Biochemist: This site on a Streptomyces ANTAR domain-containing protein mixes aromatic and aliphatic helix surfaces with polar side chains and a short loop. How can a nanobody cover the greasy parts while satisfying the polar ones?

The target: MPIDAAAHFPIERQYVAIERDDLLKKIAGLEKEVGQLRQALVSHAVIDQAIGMVITHGRLLPDQGWDVLRTVSQNTNTKVRLIAEQIVQWPYSGRLPQDIQQALEAALARA

The starting nanobody: EVQLVESGGGVVQPGGSLRLSCAASGFSLSFYAMHWVRQAPGKGPEWVSSINPFGDITLYADSVKGRFTISRDNSKNTLYLQMNSLRPEDTALYYCARTGTDSNVPWPSLESIDYSSQGTLVTVSS

Here is the predicted structure of the unmutated complex.
């Protein structure tokens, strides 16, 4: 029997090594997908939290809260998620950025 | 124009109570963190208490914890300070103040204030 390392690898060992590499690649892909899904869940949660704070602050119906956030986003040219992050932090920071606060005040007055 | 007008100061005996009010006009109190600050004769300003815009986070100086209570009624555009178990060292000019929006300085900080009232005198003496 040949003694070189490639000739002495049983077919099962090569097959198992190939399957192991394929499984590791699949695990890495799934871990990336789980990370992306977790990030999307966090983003949805912060917007929902901001809607709840806005409807409470403005005494609005729940459907009106989204419209307020969207209006603030349009009038400040700022993504809704970033507006929501500022609103969720507001109880702890004690302030909103001035452009966001002015747009929020105006949107609530029209609601 | 932005105005903060306080009331409720006066002379009281040690162990007594007072309630200060601070009425805001020209802006909606509901968007701002608010503070009470005092200045004893011959001293610098001393931070007393702060409240966030929603009223659910309150902070106190150690010297007043358990005796003073900050509150707000956003529907009346008014800030309050309930002062109980008053001591002679509480004698000071008390004023309310609003956190400005143009700073990254964390509240509560005196450096973050953009408007304050003129003050109401509280005298605690036997």
């Amino acid at each position: 029997m040949p003694i070189d390392a490639a000739a002495h690898f049983p077919i099962e060992r090569q097959y198992v090594a190939i399957e192991r590499d394929d499984l590791l690649k699949k695990i890495a892909g799934l871990e990336k997908e789980v990370g992306q899904l977790r990030q999307a869940l966090v983003s949805h949660a912060v917007i929902d939290q901001a809607i709840g704070m806005v409807i409470t602050h403005g005494r609005l119906l729940p459907d009106q809260g989204w419209d307020v956030l969207r209006t603030v986003s349009q009038n400040t040219n700022t993504k809704v998620r970033l507006i929501a992050e500022q609103i969720v932090q507001w109880p702890y920071s004690g302030r909103l950025p001035q452009d966001i606060q002015q747009a929020l005040e105006a949107a609530l007055a029209r609601a | 124009e932005v105005q903060l007008v306080e009331s409720g100061g006066g002379v009281v005996q040690p162990g007594g109570s007072l309630r200060l009010s601070c009425a805001a006009s020209g802006f909606s109190l509901s968007f701002y963190a608010m503070h009470w600050v005092r200045q004893a004769p011959g001293k610098g300003p001393e931070w007393v208490s702060s409240i966030n815009p929603f009223g659910d986070i309150t902070l106190y100086a150690d010297s007043v914890k358990g005796r003073f209570t900050i509150s707000r009624d956003n529907s009346k555009n008014t800030l309050y300070l309930q002062m109980n178990s008053l001591r002679p060292e509480d004698t000071a000019l008390y004023y309310c103040a609003r956190t400005g929006t143009d700073s990254n300085v964390p509240w509560p900080s005196l450096e973050s204030i953009d408007y304050s009232s003129q003050g109401t005198l509280v005298t605690v003496s036997s």

Structural biologist: The structures and outcomes here are all computational predictions, presumably reasonable guesses but not measured results. Numbering runs sequentially along each chain, without an antibody scheme.

Initially, binder F31, P53 and F54 gather around target W90. Binder S103, V105 and W107 meet the target stretch from Y92 to R95.

Biochemist: What do the binder changes S30Q and W107L do in round one?

Structural biologist: The modelled interface deteriorates sharply. Binder W107 lay against target Y92, S93 and G94 and hydrogen-bonded to the Y92 backbone, which leucine's side chain cannot do. Binder S30 only grazed the target. I suspect the lost tryptophan, but the variant has no reliable placement to inspect.

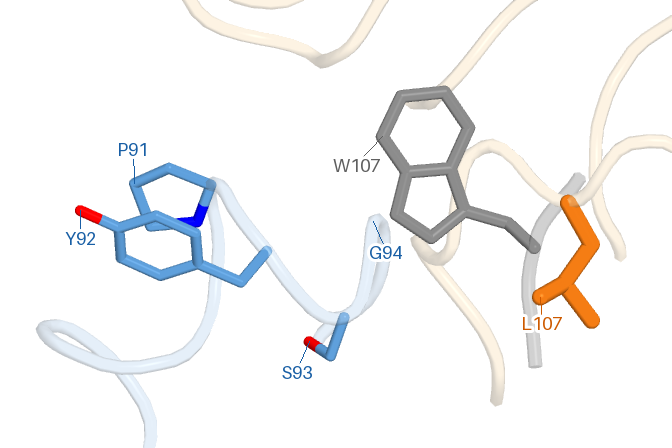
W107L overlaid on the earlier pose near target Y92, S93 and G94, with the old side chain gray, the new orange and target residues blue. Here and below, any dashes link polar atoms that lie close in one sampled model; the text counts only contacts that most of the models share.

Biochemist: And S103W with W107I?

Structural biologist: Again a large deterioration, with no settled pose. Binder S103 bonded to target R95 through its backbone. Tryptophan might crowd that spot, while isoleucine removes the indole at binder position 107.

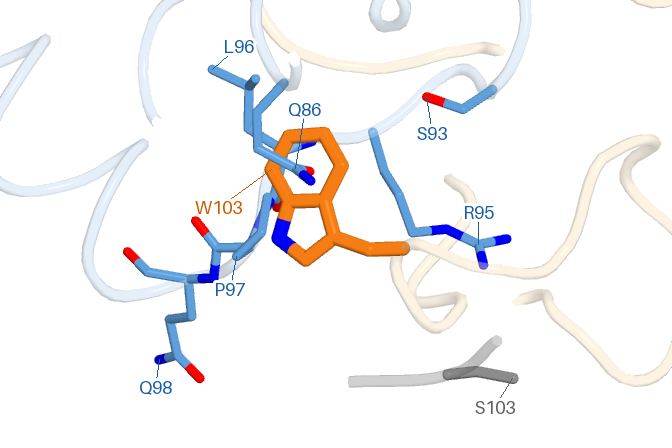
S103W overlaid on the earlier pose near target R95, P97 and Q98.

Biochemist: Round three tries S30D and F31L.

Structural biologist: The modelled interface deteriorates badly, so the starting design remains the running best. Binder F31 nestled against target W90, Q101, L104 and E105. Leucine may fill that space poorly, though the variant cannot be placed confidently and the added charge could also matter.

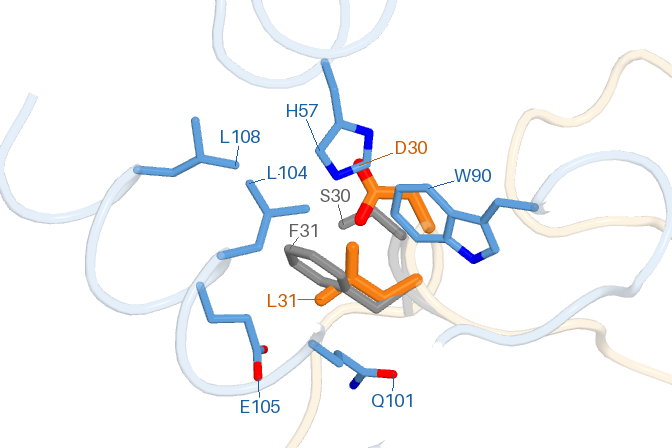
F31L and S30D overlaid on the earlier pose near target H57, W90 and L104.

Biochemist: What about S30N with T101Q?

Structural biologist: The modelled interface improves, making this the running best. Binder N30 rests on target H57, previously only grazed, and bonds to it through its own backbone. Binder residue 101 shifts from target Q98 to target Q101, perhaps because glutamine reaches farther, while binder A33 leaves target G94. Either change could account for the gain.

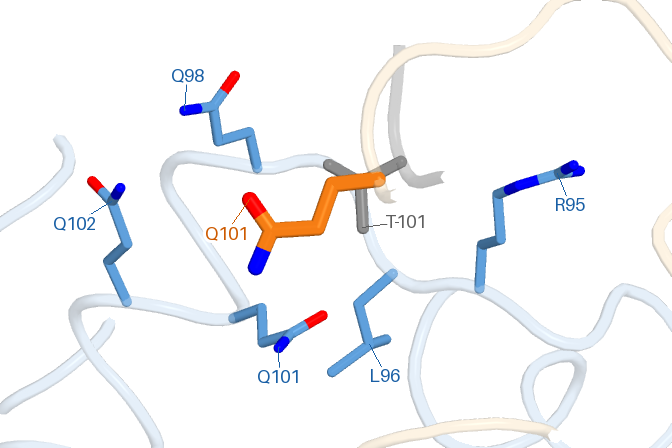
T101Q with target Q98 and Q101.

Biochemist: On that background, F31H and F54I?

Structural biologist: The predicted interface deteriorates greatly, leaving the pose uncertain. Both binder phenylalanines touched target W90, and binder F54 also covered target M53, H57 and P91. A more polar ring and a branched aliphatic chain probably match this largely hydrophobic surface less well.

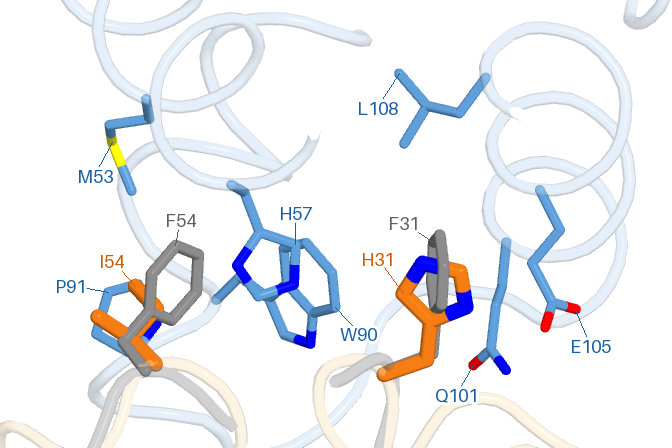
F31H and F54I overlaid on the earlier pose near target M53, W90 and P91.

Biochemist: Round six brings D56T and D102K.

Structural biologist: The modelled interface holds about level, and neither is kept. Binder residue 56 skims target P91 either way, and binder K102 loses aspartate's faint touch on target Q98. Binder A33 regains target G94 without evident benefit.

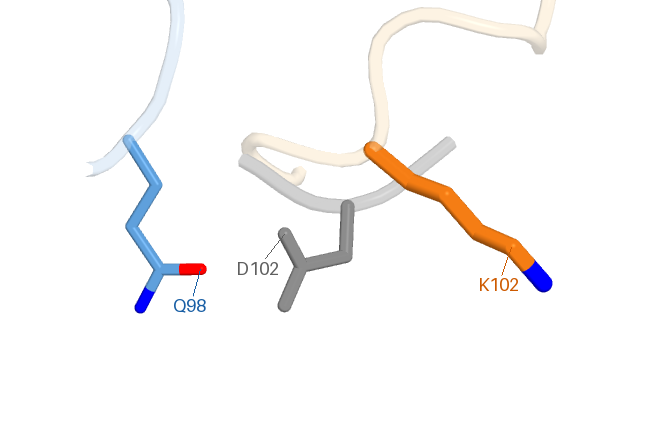
D102K with target Q98.

Biochemist: How do S103D and V105I fare?

Structural biologist: They bring a steep deterioration. Binder S103 brushed target R95, and binder V105's backbone bonded to it. Aspartate beside arginine sounds attractive, but no dependable pose emerges. Either change might distort the binder loop.

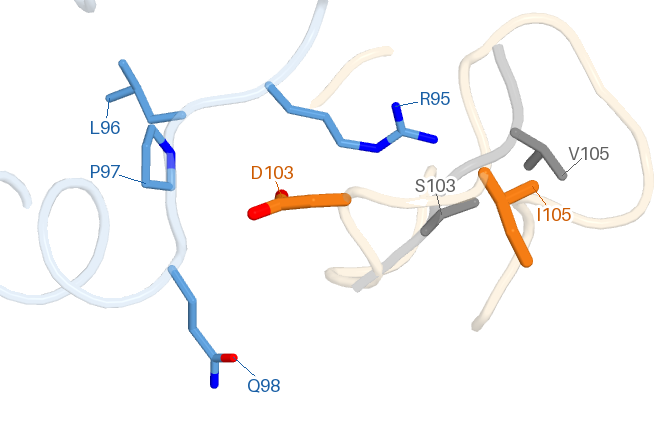
S103D and V105I overlaid on the earlier pose near target R95 and Q98.

Biochemist: And N30S with W107E?

Structural biologist: The modelled interface deteriorates. Binder E107 forms a salt bridge with target R95 but gives up tryptophan's contacts with target Y92, S93 and G94. The binder also loses backbone bonds from residue 30 to target H57 and from G100 to target R95. The charge pair apparently cannot compensate.

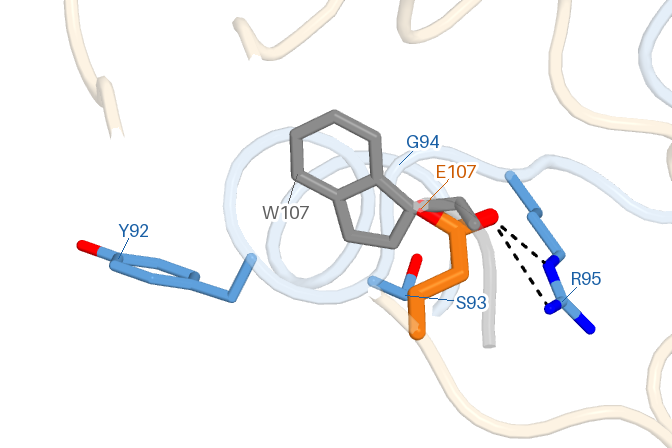
W107E with target Y92, S93, G94 and R95.

Biochemist: Round nine combines F31L and W107R.

Structural biologist: The deterioration is severe, with no trustworthy placement. The binder loses the rings that covered target W90 and G94, and its new arginine might also be repelled by target R95.

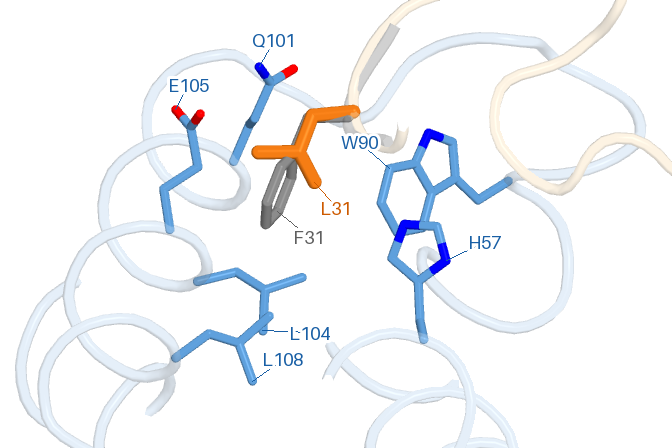
F31L overlaid on the earlier pose near target W90, L104 and L108.

Biochemist: What happens with N30S and D56T?

Structural biologist: The modelled interface is essentially unchanged, and the running best stands. Binder S30 keeps the backbone bond to target H57 this time, while binder T56 makes no lasting contact. That suggests asparagine is dispensable, and that W107E contributed to the loss in round eight.

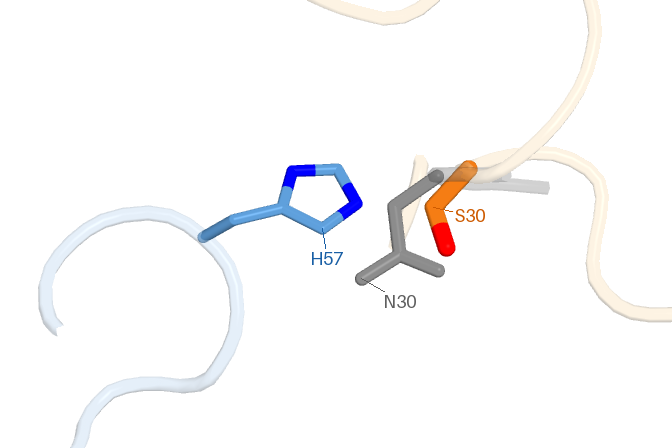
N30S with target H57.

Biochemist: Next, F31Y and P53N?

Structural biologist: The predicted interface deteriorates heavily and the pose is unresolved. Binder P53 sat against target W90 and G94. Asparagine sacrifices its rigid, nonpolar ring, while tyrosine adds a hydroxyl that may not fit where binder F31 sat. Either could be responsible.

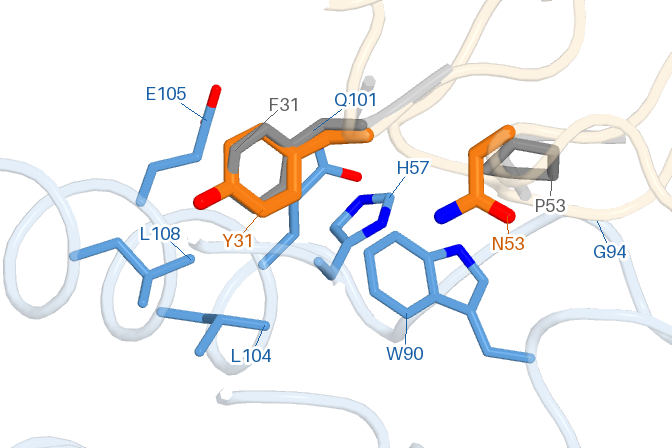
F31Y and P53N overlaid on the earlier pose near target W90, G94 and L104.

Biochemist: Round twelve changes the binder by P53W and Q101Y.

Structural biologist: Another large deterioration, without a credible pose. Bulky rings replace the proline against target W90 and the glutamine against target Q101, so crowding is plausible.

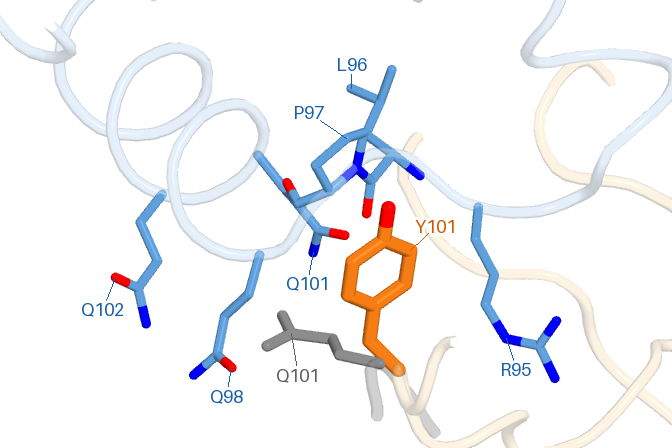
Binder Q101Y overlaid on the earlier pose near target Q98 and Q101.

Biochemist: How about L29F with D102K?

Structural biologist: The modelled interface improves greatly, and both join the running best. Binder residue 102, formerly grazing target Q98, now bonds to target R95 through its backbone. Binder S28 gains a hydrogen bond and packing with target E105, and binder F31 reaches target L96.

Binder residue 29 has no stable target contact before or after, so phenylalanine may reshape its loop from within. D102K gave no gain alongside D56T, which hints at L29F or the combination.

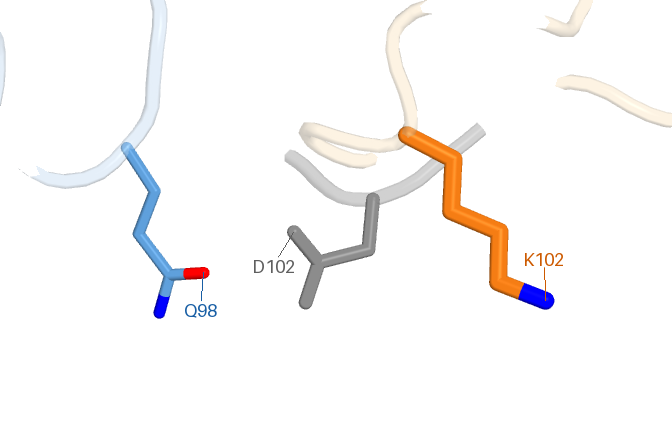
D102K with target Q98.

Biochemist: From there, V105L and S112T?

Structural biologist: With that pair, the modelled interface deteriorates sharply. Binder residue 105 keeps its backbone bond to target R95, and binder residue 112 still skims that arginine. Binder G100 loses its backbone bond to it, suggesting a loop shift, but the contacts hardly explain so large an effect.

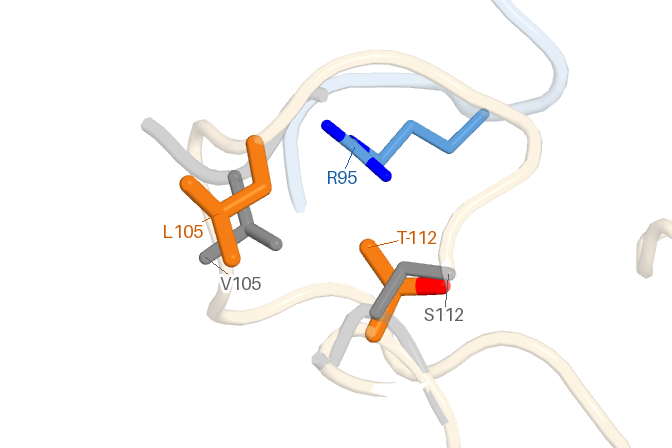
V105L and S112T with target R95.

Biochemist: Round fifteen pairs F31S with W107I.

Structural biologist: The predicted interface deteriorates drastically, with no convincing pose. Binder F31 spanned target W90, L96, L104 and L108, a hydrophobic patch serine probably cannot cover. The binder tryptophan that lay on target G94 is gone too.

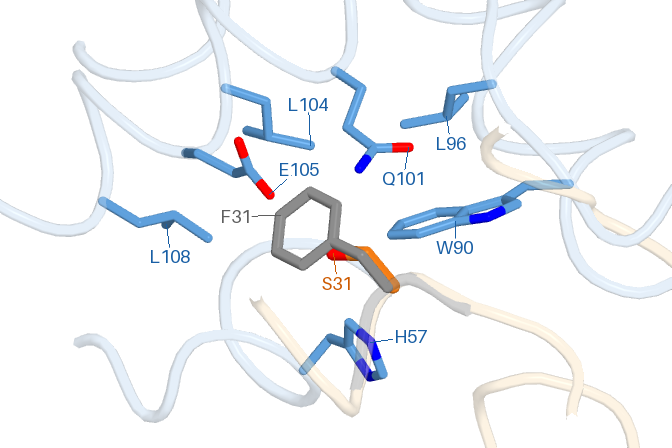
F31S overlaid on the earlier pose near target W90, L96, L104 and L108.

Biochemist: And D56T with S112A?

Structural biologist: The modelled interface improves, and both are kept. Before and after, binder residue 56 only brushes target P91, as binder residue 112 does target R95, so contacts don't explain it. Earlier pairs containing D56T were neutral, which tentatively points to alanine, though the background differs.

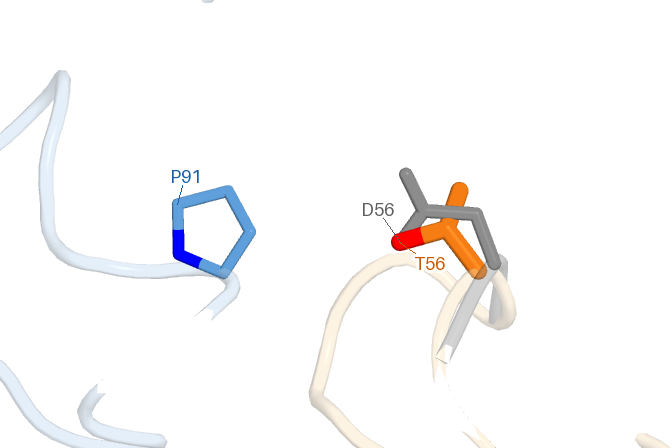
D56T with target P91.

Biochemist: Which design comes out best overall?

Structural biologist: That one, carrying L29F, S30N, D56T, T101Q, D102K and S112A. Its interface is confidently predicted and much improved over the start.

Its sequence: EVQLVESGGGVVQPGGSLRLSCAASGFSFNFYAMHWVRQAPGKGPEWVSSINPFGTITLYADSVKGRFTISRDNSKNTLYLQMNSLRPEDTALYYCARTGQKSNVPWPSLEAIDYSSQGTLVTVSS

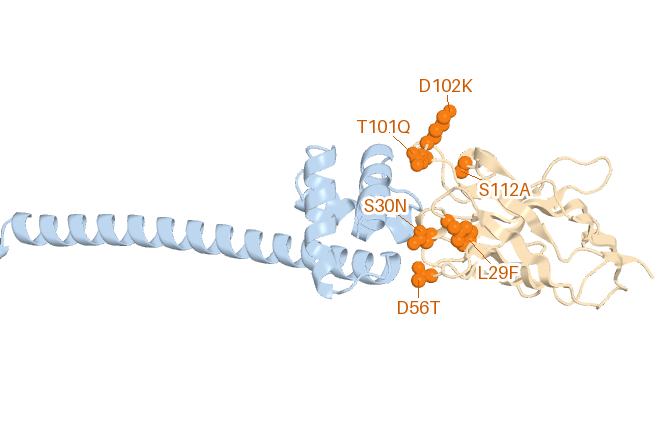
The final complex, with the target pale blue, the binder pale orange and side chains that differ from the start as orange spheres.

Biochemist: So what does this target want from a binder?

Structural biologist: The predictions favor phenylalanines at binder positions 31 and 54 and proline at 53, enclosing target W90 and its hydrophobic neighbors. They also favor binder W107 lying across target S93 and G94 and bonding to the target Y92 backbone.

Hydrogen bonds surround that core, from binder S28 to target E105, binder N30 to target H57, binder Y32 and Q101 to target Q101, and binder N52 to the target P91 backbone. Target R95 is held by the backbone of binder G100, K102 and V105, so loop shape seems to count for more than an opposing charge.

The predictions argue against replacing the core rings or enlarging binder residues 105 and 112, although paired changes leave individual blame uncertain. The computed gains come from around the core, in pairs that can include residues scarcely touching the target.